# Antibody Fv mutants against nucleoid-associated protein WIGBR5260

The target is nucleoid-associated protein WIGBR5260 from *Wigglesworthia glossinidia brevipalpis*.

Target sequence: MNKLMKQAQKIQEKMKLIQEEISKLEAIGESGAGLVKIKLNGSRYCNYVKIDNSLLKDKEMLEDLIVAAFNDAIRRISEIQQEKIASVSSSIQIPEGFKMPF

Starting Fv, numbered sequentially along each chain: VH: QVQLVQSGAEVKKPGASVKVSCKASGYTIAEYKTNWMRQAPGQGLEWMGWIRPQRGKITYADKFQGRVTFTLDTSISTAYMELSRLRSDDTAVYYCARGGKFGILDVALAIWGQGTLVTVSS VL: DVVMTQSPLSLPVTLGQPASISCRSSQSLQLKPGINLLHWYLQKPGQSPQLLIYEASNRASGVPDRFSGSGSGTDFTLKISRVEAEDVGVYYCMQTLGGRYTFGQGTKLEIK

Predicted complex (target, then binder):
Amino acid sequence: MNKLMKQAQKIQEKMKLIQEEISKLEAIGESGAGLVKIKLNGSRYCNYVKIDNSLLKDKEMLEDLIVAAFNDAIRRISEIQQEKIASVSSSIQIPEGFKMPF
Amino acid sequence: QVQLVQSGAEVKKPGASVKVSCKASGYTIAEYKTNWMRQAPGQGLEWMGWIRPQRGKITYADKFQGRVTFTLDTSISTAYMELSRLRSDDTAVYYCARGGKFGILDVALAIWGQGTLVTVSS
Amino acid sequence: DVVMTQSPLSLPVTLGQPASISCRSSQSLQLKPGINLLHWYLQKPGQSPQLLIYEASNRASGVPDRFSGSGSGTDFTLKISRVEAEDVGVYYCMQTLGGRYTFGQGTKLEIK
């Protein structure tokens, strides 16, 4: 009885730490062969934008490339998070009846 | 595969309007610019403008400003070009073409519709 | 407005001989070193235009290696090393800098 509850508590704490780790993962999206770079984290928070000076004279191209870089960053962060989840799921032996928090 | 299929040829009288359709398949039309060009008989290509649906942006070439309207129906993957107050010198083949995929490398017009002949005569 | 000027407007060529088409712009098309927003198209008789060269010098997929593009800034060249019968048509340059696109007048290539 108490042994199973302690195992469940340890798994639950490990899952919470993994969820926090996943939310802090970062990815850089790019567009225009690197003319725009955007960094997002796993919470979809944008940490920075870098724009090549050559784009400052072409507003339409700049706006298109900003959208593309954000979408690229979203795709990359999603892939990194899924790889992390898959790695964790394959390495954890989960007792029967335990609910995964993710 | 990626392709653009346009509506059939049209005959119009001066003063009327024409609406040409451009149906996209093999990609999500809202993610790309759709460009419109025309070519009068025996003449060169003329850019009319583009529509960028995701940003709600439309650019018309100055020559057509006030007479042309670009619209999009994403539910049927179709772009439209409407030209109003037609004149005989609007007789041309009208083309749609797909613009870039959010990058410099995709600004070249790689995918073209088959063209739609619009004849304006009395 | 960026004006694109092609030369020559008519180009008769003997089969198997080289051909060269010039395109000049009224202002620089260079976004940064190595990136020029100038593209080449071929319109064969009765067909829609097809992309040959993008960003001045890159061949589009399926384009034979006898086609090459060069140039930067305001002066660009399309070359065909050995003209074949299937190369007949009208060649256009097009600029895409600044969101408002412009075609050149076209160069009609014919076999002598």

None of these antibodies has been made or tested, so every structure and binding effect is a prediction.

## Heavy-chain Arg52Lys and light-chain Leu31Ile/Leu37Asp

Heavy-chain Arg52Lys with light-chain Leu31Ile/Leu37Asp is predicted to be highly detrimental to binding. In the starting Fv, Arg52 forms a salt bridge with target Asp64, while Leu31 and Leu37 rest against target Ser54 and Met61, respectively. The mutant cannot be placed reliably. A charged aspartate beside the greasy methionine is a plausible culprit, though no mutation is isolated.

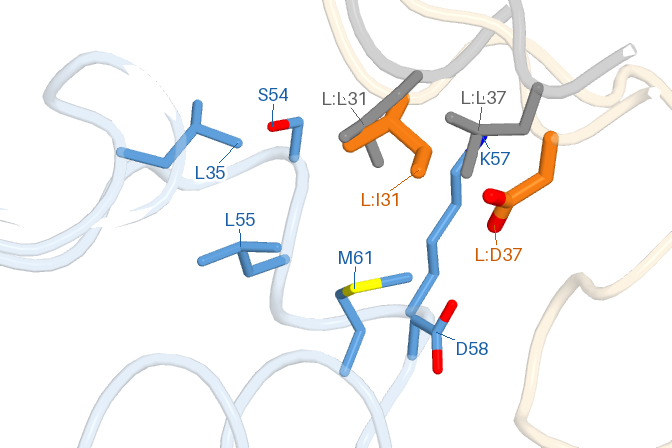
Light-chain Leu31Ile/Leu37Asp near target Leu35, Ser54 and Met61, with old side chains gray, new ones orange and target residues blue. Dashes in these pictures mark polar contacts in a single prediction; a bond that most other predictions lack is treated as absent in the text.

## Heavy-chain Trp50Pro/Gly103Gln

Trp50Pro/Gly103Gln may leave predicted binding about as strong as at the start. Proline gives up the tryptophan's packing against target Glu60, and glutamine, like the glycine before it, only grazes the area around target Gly32. New contacts elsewhere may compensate, including a hydrogen bond from heavy-chain Arg55 to the target's Glu60 backbone. Neither mutation is kept.

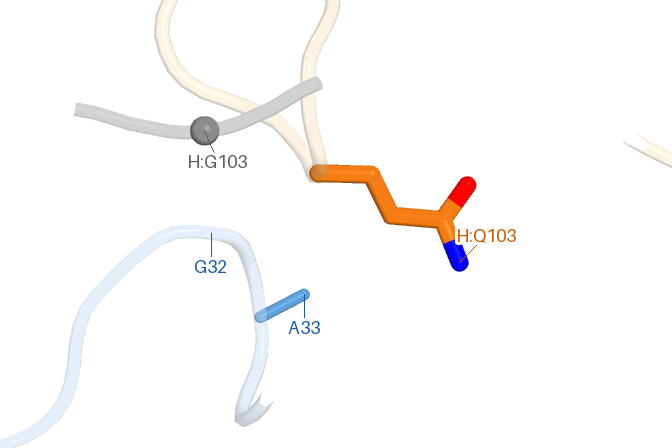
Heavy-chain Gly103Gln beside target Gly32 and Ala33, with the old binder laid onto the new pose.

## Heavy-chain Arg52Asn/Arg55Ser

With Arg52Asn/Arg55Ser, the Fv is predicted to underperform the starting design. Both arginines pair with target Asp64, and Arg55 also reaches target Glu60, Glu63 and Val67. The mutant has no dependable pose, but short, neutral side chains at both positions probably match this acidic helix poorly. The starting design stays.

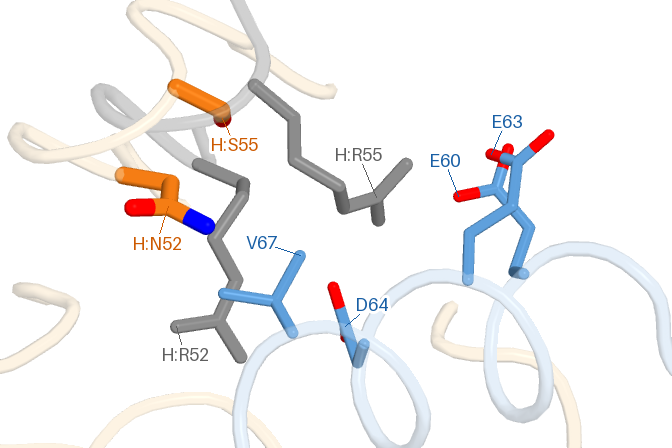
Heavy-chain Arg52Asn/Arg55Ser with target Glu60, Glu63, Asp64 and Val67.

## Heavy-chain Phe102Asn/Ile104Ser and light-chain Leu97Phe

For predicted binding, heavy-chain Phe102Asn/Ile104Ser with light-chain Leu97Phe is beneficial. Leu97 hardly reaches target Asp58, whereas the larger phenylalanine lies against target Lys57 and Asp58. The heavy-chain mutations give up packing, on target Val67 and Ala68 for position 102 and on target Gly32 for position 104.

Meanwhile, heavy-chain Gln54 and Leu105 settle against target Val67 and Gly32, respectively, and light-chain Leu31 gains a backbone hydrogen bond with target Lys57. The credit cannot be divided, and all three mutations carry forward.

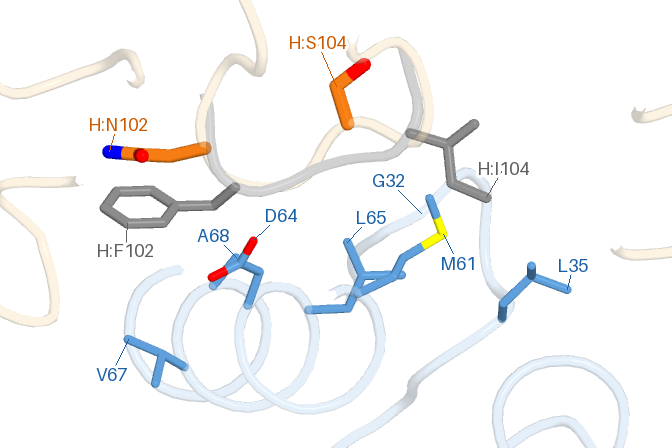
Heavy-chain Phe102Asn/Ile104Ser near target Gly32, Leu65, Val67 and Ala68.

## Heavy-chain Lys57Arg/Ser104Leu and light-chain Phe97Arg

Heavy-chain Lys57Arg/Ser104Leu with light-chain Phe97Arg is expected to make the Fv a much weaker binder than the best design so far. Beforehand, heavy-chain Lys57 pairs with target Glu60, Ser104 skims target Leu65, and Phe97 covers target Lys57 and Asp58. No trustworthy pose emerges afterward. Trading the ring for a positive charge near a target lysine could hurt, as could either other mutation.

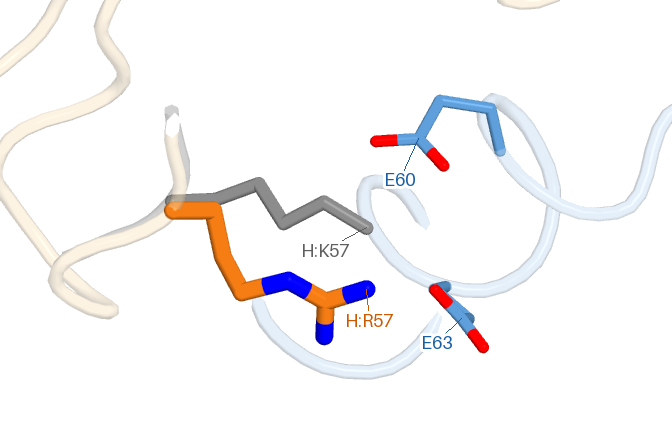
Heavy-chain Lys57Arg near target Glu60 and Glu63, with the mutant laid onto the earlier design's pose.

## Heavy-chain Arg52Asn

With Arg52Asn alone, the Fv is predicted to outperform the best design so far, and the mutation is kept. Arginine's packing and salt bridge with target Asp64 give way to a hydrogen bond. A compact polar group may fit better while heavy-chain Arg55 supplies positive charge nearby. This suggests that Arg55Ser drives the earlier loss with Arg52Asn/Arg55Ser, although the surrounding design differs.

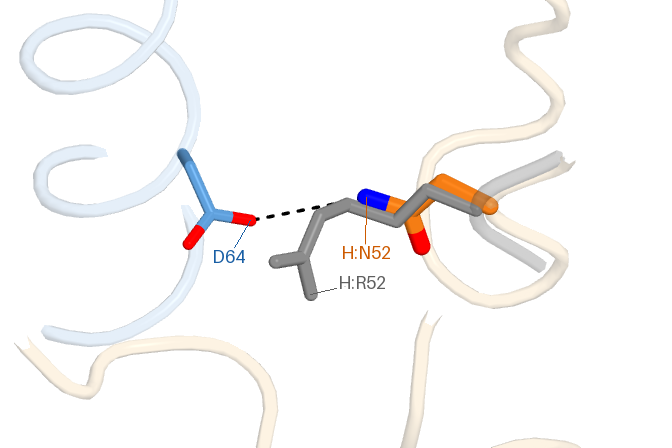
Heavy-chain Arg52Asn beside target Asp64.

## Heavy-chain Arg55His/Leu105Ile

Arg55His/Leu105Ile is detrimental to computed binding. Histidine still meets target Val67 and hydrogen-bonds to Asp64, but it is shorter and mostly uncharged, and the salt bridges to target Glu60 and Glu63 disappear. Leu105 spans target Gly32, Leu35 and Met61, while isoleucine holds only Met61. Heavy-chain Lys57 also loses its pairing with target Glu60, so weaker charge matching is a likely contributor.

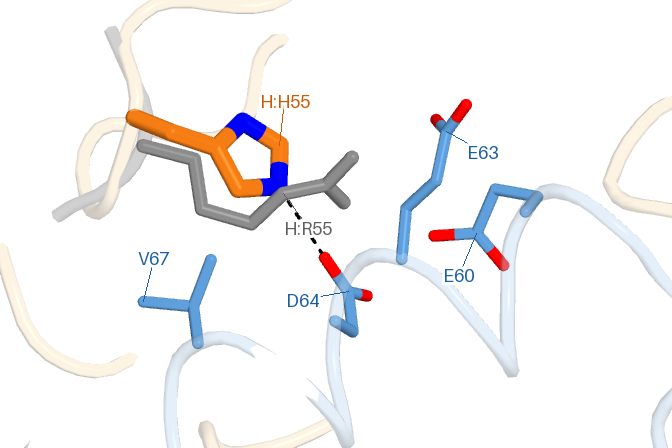
Heavy-chain Arg55His with target Glu60, Glu63, Asp64 and Val67.

## Heavy-chain Asn52His/Ser104Ala

Asn52His/Ser104Ala may leave predicted affinity level with the best design so far. Histidine takes over asparagine's hydrogen bond to target Asp64, and alanine brushes target Leu65 as lightly as serine does. Position 52 apparently accepts another hydrogen-bonding group, and the hydroxyl at 104 seems dispensable. Neither mutation is adopted.

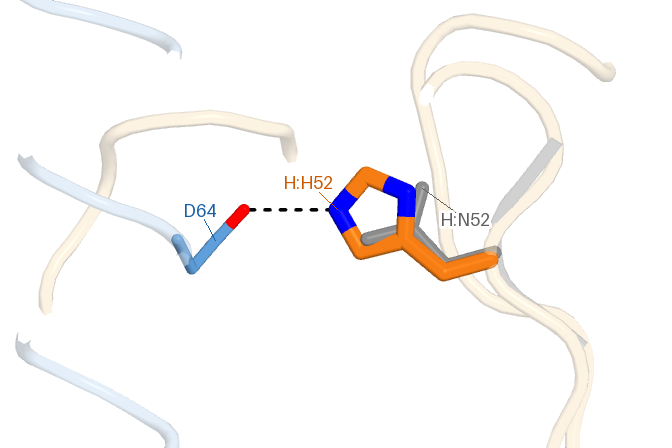
Heavy-chain Asn52His beside target Asp64.

## Heavy-chain Leu105Tyr and light-chain Lys32Tyr

Carrying heavy-chain Leu105Tyr and light-chain Lys32Tyr, the Fv falls far behind the best design so far in predicted binding. Tyr105 keeps target Met61 but loses Gly32 and Leu35. Tyr32 lies against target Leu35 and Ser54, without lysine's salt bridge to target Asp52.

Light-chain Leu31 also shifts from target Ser54 to Met61, and light-chain Leu37 loses that methionine. The bulky rings may disturb the fit where both chains meet the target.

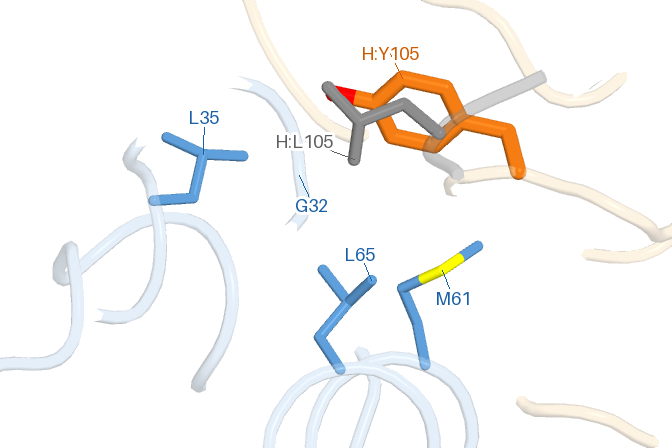
Heavy-chain Leu105Tyr among target Gly32, Leu35, Met61 and Leu65.

## Heavy-chain Lys33His/Asn52Tyr/Arg55Val

For modelled binding, Lys33His/Asn52Tyr/Arg55Val is severely detrimental. All three original residues face the target's acidic helix: Lys33 sits at the edge of contact, Asn52 hydrogen-bonds to target Asp64, and Arg55 pairs with target Glu60 and Glu63. The mutant's placement is too uncertain to read, but lost positive charge and a large ring at 52 are reasonable suspects.

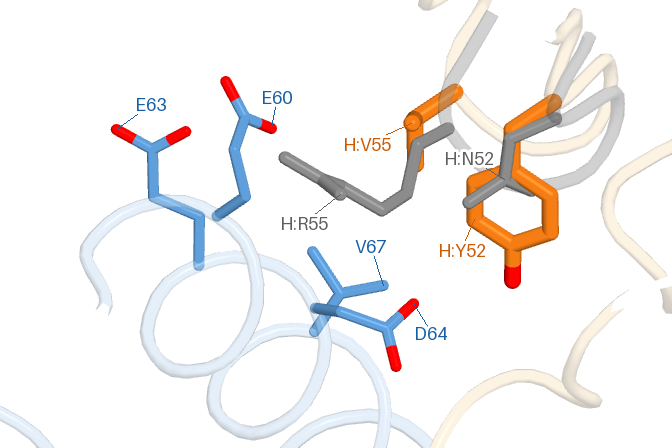
Heavy-chain Asn52Tyr/Arg55Val with target Glu60, Glu63, Asp64 and Val67.

## Heavy-chain Trp50Lys/Asn102Arg and light-chain Lys32Asn

Heavy-chain Trp50Lys/Asn102Arg with light-chain Lys32Asn is predicted to render the Fv far less potent at binding than the best design so far. Lys50 replaces packing on target Glu60 with a salt bridge, but heavy-chain Arg55 loses its own bridge to that residue. Arg102 finds no stable partner, where asparagine grazes target Asp64 and Ala68.

In the light chain, Asn32 lacks the salt bridge to target Asp52, and Leu31 loses its backbone hydrogen bond with target Lys57. Extra positive charge may simply compete for an acid that already has partners.

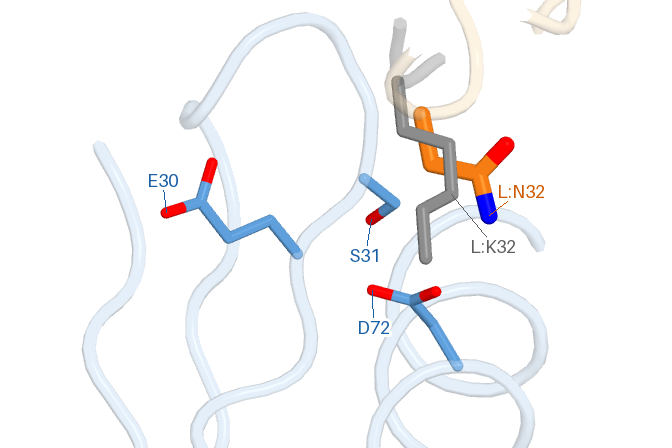
Light-chain Lys32Asn near target Glu30, Ser31 and Asp72, with the old binder laid onto the new pose.

## Heavy-chain Arg55Lys/Asn102Met/Leu105Ile

The Arg55Lys/Asn102Met/Leu105Ile mutant is computed to underperform the best design so far. Lysine preserves the charge and the contact with target Val67, yet loses the salt bridges to target Glu60 and Glu63. Met102 makes no lasting contact, and Ile105 again holds only target Met61. Arginine's broad guanidinium group may matter beyond its charge, though this mutant and the Arg55His one share Leu105Ile, which could also contribute.

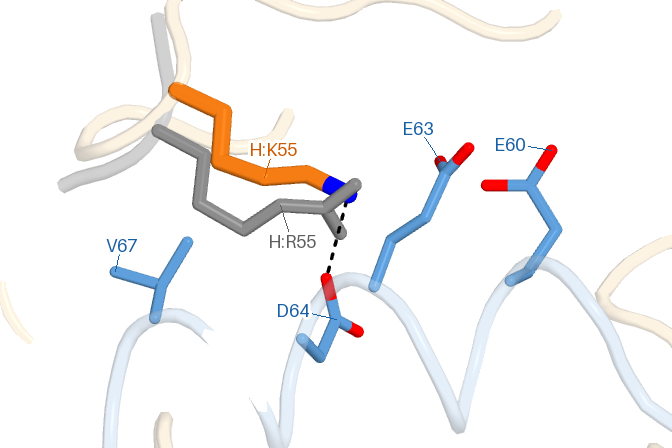
Heavy-chain Arg55Lys with target Glu60, Glu63, Asp64 and Val67.

## Heavy-chain Leu105Thr

Leu105Thr is neutral for predicted binding and is not kept. Threonine retains target Met61 and lets go of Gly32 and Leu35, just as isoleucine and tyrosine do. Those lost contacts alone therefore seem unable to explain the earlier setbacks, which more likely reflect the accompanying mutations or disturbed light-chain packing.

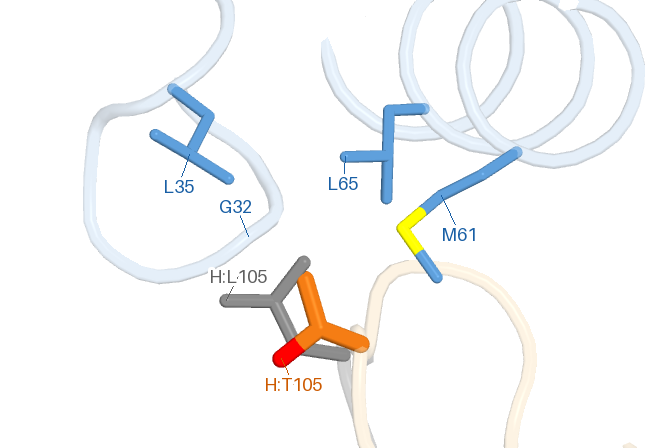
Heavy-chain Leu105Thr among target Gly32, Leu35, Met61 and Leu65.

## Heavy-chain Trp50Val and light-chain Lys32Asn

Heavy-chain Trp50Val with light-chain Lys32Asn is expected to leave the Fv binding about as well as the best design so far. Valine drops the packing against target Glu60, and asparagine gives up the salt bridge to target Asp52, only skimming Leu35 and Ser54. The contacts do not explain why this costs so little, but neither original side chain appears essential. The design stays unchanged.

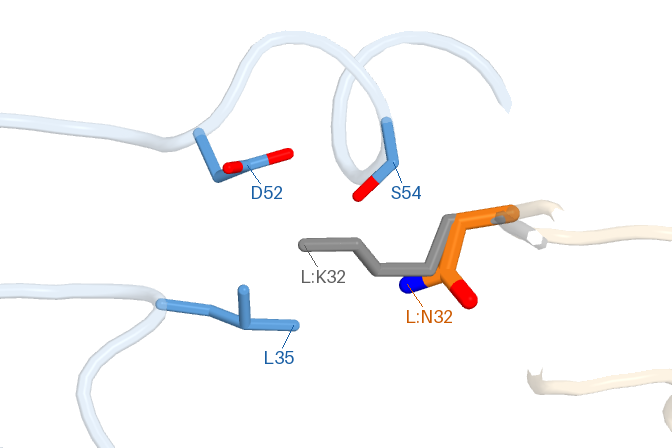
Light-chain Lys32Asn with target Leu35, Asp52 and Ser54.

## Heavy-chain Asn102Phe/Val107Tyr

With Asn102Phe/Val107Tyr, the Fv outperforms the best design so far in predicted binding. Phenylalanine, the starting residue at 102, lies across target Asp64, Val67 and Ala68, a surface that asparagine scarcely reaches. Where valine only brushes target Met61, tyrosine presses against it and hydrogen-bonds to target Asp64. Light-chain Leu31 also gains contact with that methionine.

The rings plausibly cover the helix more fully, although their separate contributions are unknown. Both mutations carry forward.

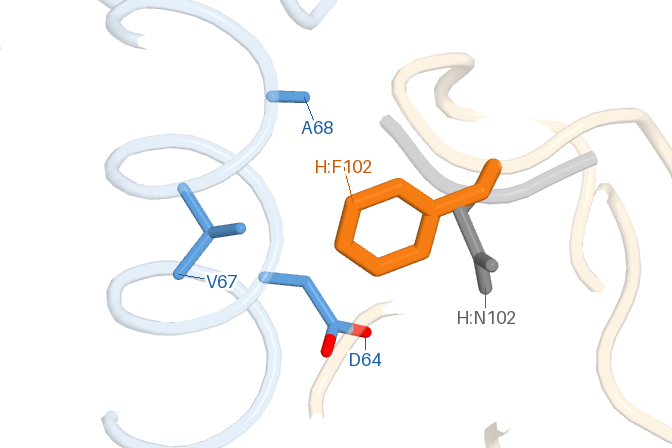
Heavy-chain Asn102Phe with target Asp64, Val67 and Ala68.

## Light-chain Gln30Glu

For computed binding, Gln30Glu is neutral. Glutamine and glutamate both make only glancing contact with target Lys57. The added negative charge forms no salt bridge, perhaps because it sits too far out, and the mutation is not kept.

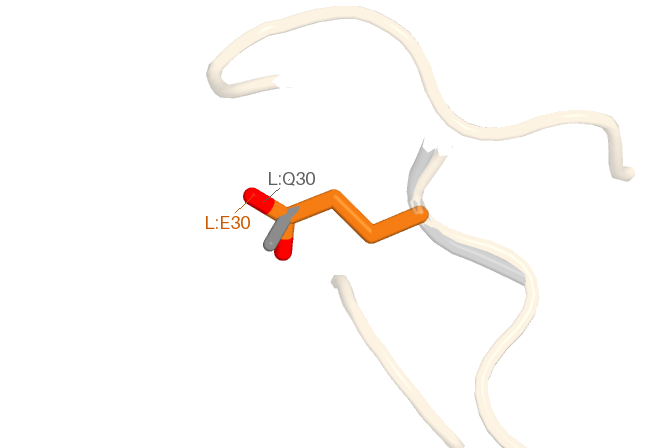
Light-chain Gln30Glu, with no target residue close enough to draw.

## What this target wants from a binder

The best design overall carries heavy-chain Arg52Asn/Ile104Ser/Val107Tyr and light-chain Leu97Phe, with heavy-chain Phe102 restored. It is predicted to bind far better than the start, and its interface is modelled with confidence.

Final sequence: VH: QVQLVQSGAEVKKPGASVKVSCKASGYTIAEYKTNWMRQAPGQGLEWMGWINPQRGKITYADKFQGRVTFTLDTSISTAYMELSRLRSDDTAVYYCARGGKFGSLDYALAIWGQGTLVTVSS VL: DVVMTQSPLSLPVTLGQPASISCRSSQSLQLKPGINLLHWYLQKPGQSPQLLIYEASNRASGVPDRFSGSGSGTDFTLKISRVEAEDVGVYYCMQTFGGRYTFGQGTKLEIK

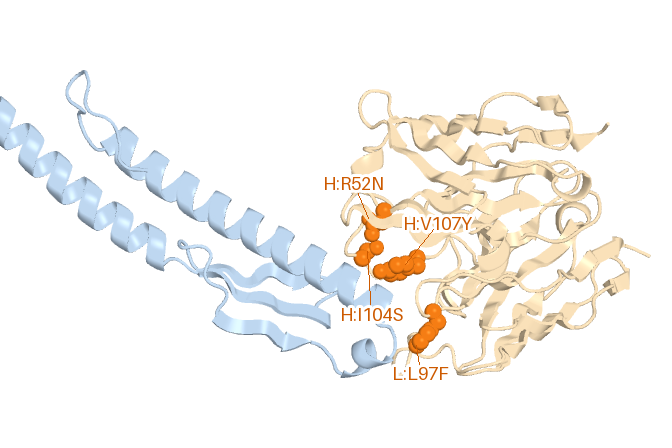
The whole final complex, with the target pale blue, the binder pale orange and side chains that differ from the start as orange spheres.

At the target's acidic Glu60, Glu63 and Asp64, the predictions favor arginine at heavy-chain 55, supported by heavy-chain Lys33 and Lys57. Heavy-chain 52 does best with a modestly sized hydrogen-bonding residue, asparagine or histidine.

Around target Met61, Val67 and Ala68, they favor aromatic and hydrophobic cover from heavy-chain Phe102 and Tyr107 together, alongside light-chain Leu31 and Leu37. A ring at light-chain 97 appears to suit target Lys57 and Asp58. Heavy-chain 50, 104 and 105 and light-chain 30 and 32 tolerate at least some substitutions.

The predictions argue against replacing heavy-chain Arg55, putting charge at light-chain 37 or 97, pairing tyrosines at heavy-chain 105 and light-chain 32, or adding positive residues at heavy-chain 50 and 102. Each warning comes from mutants with several changes, so it applies most firmly to those combinations.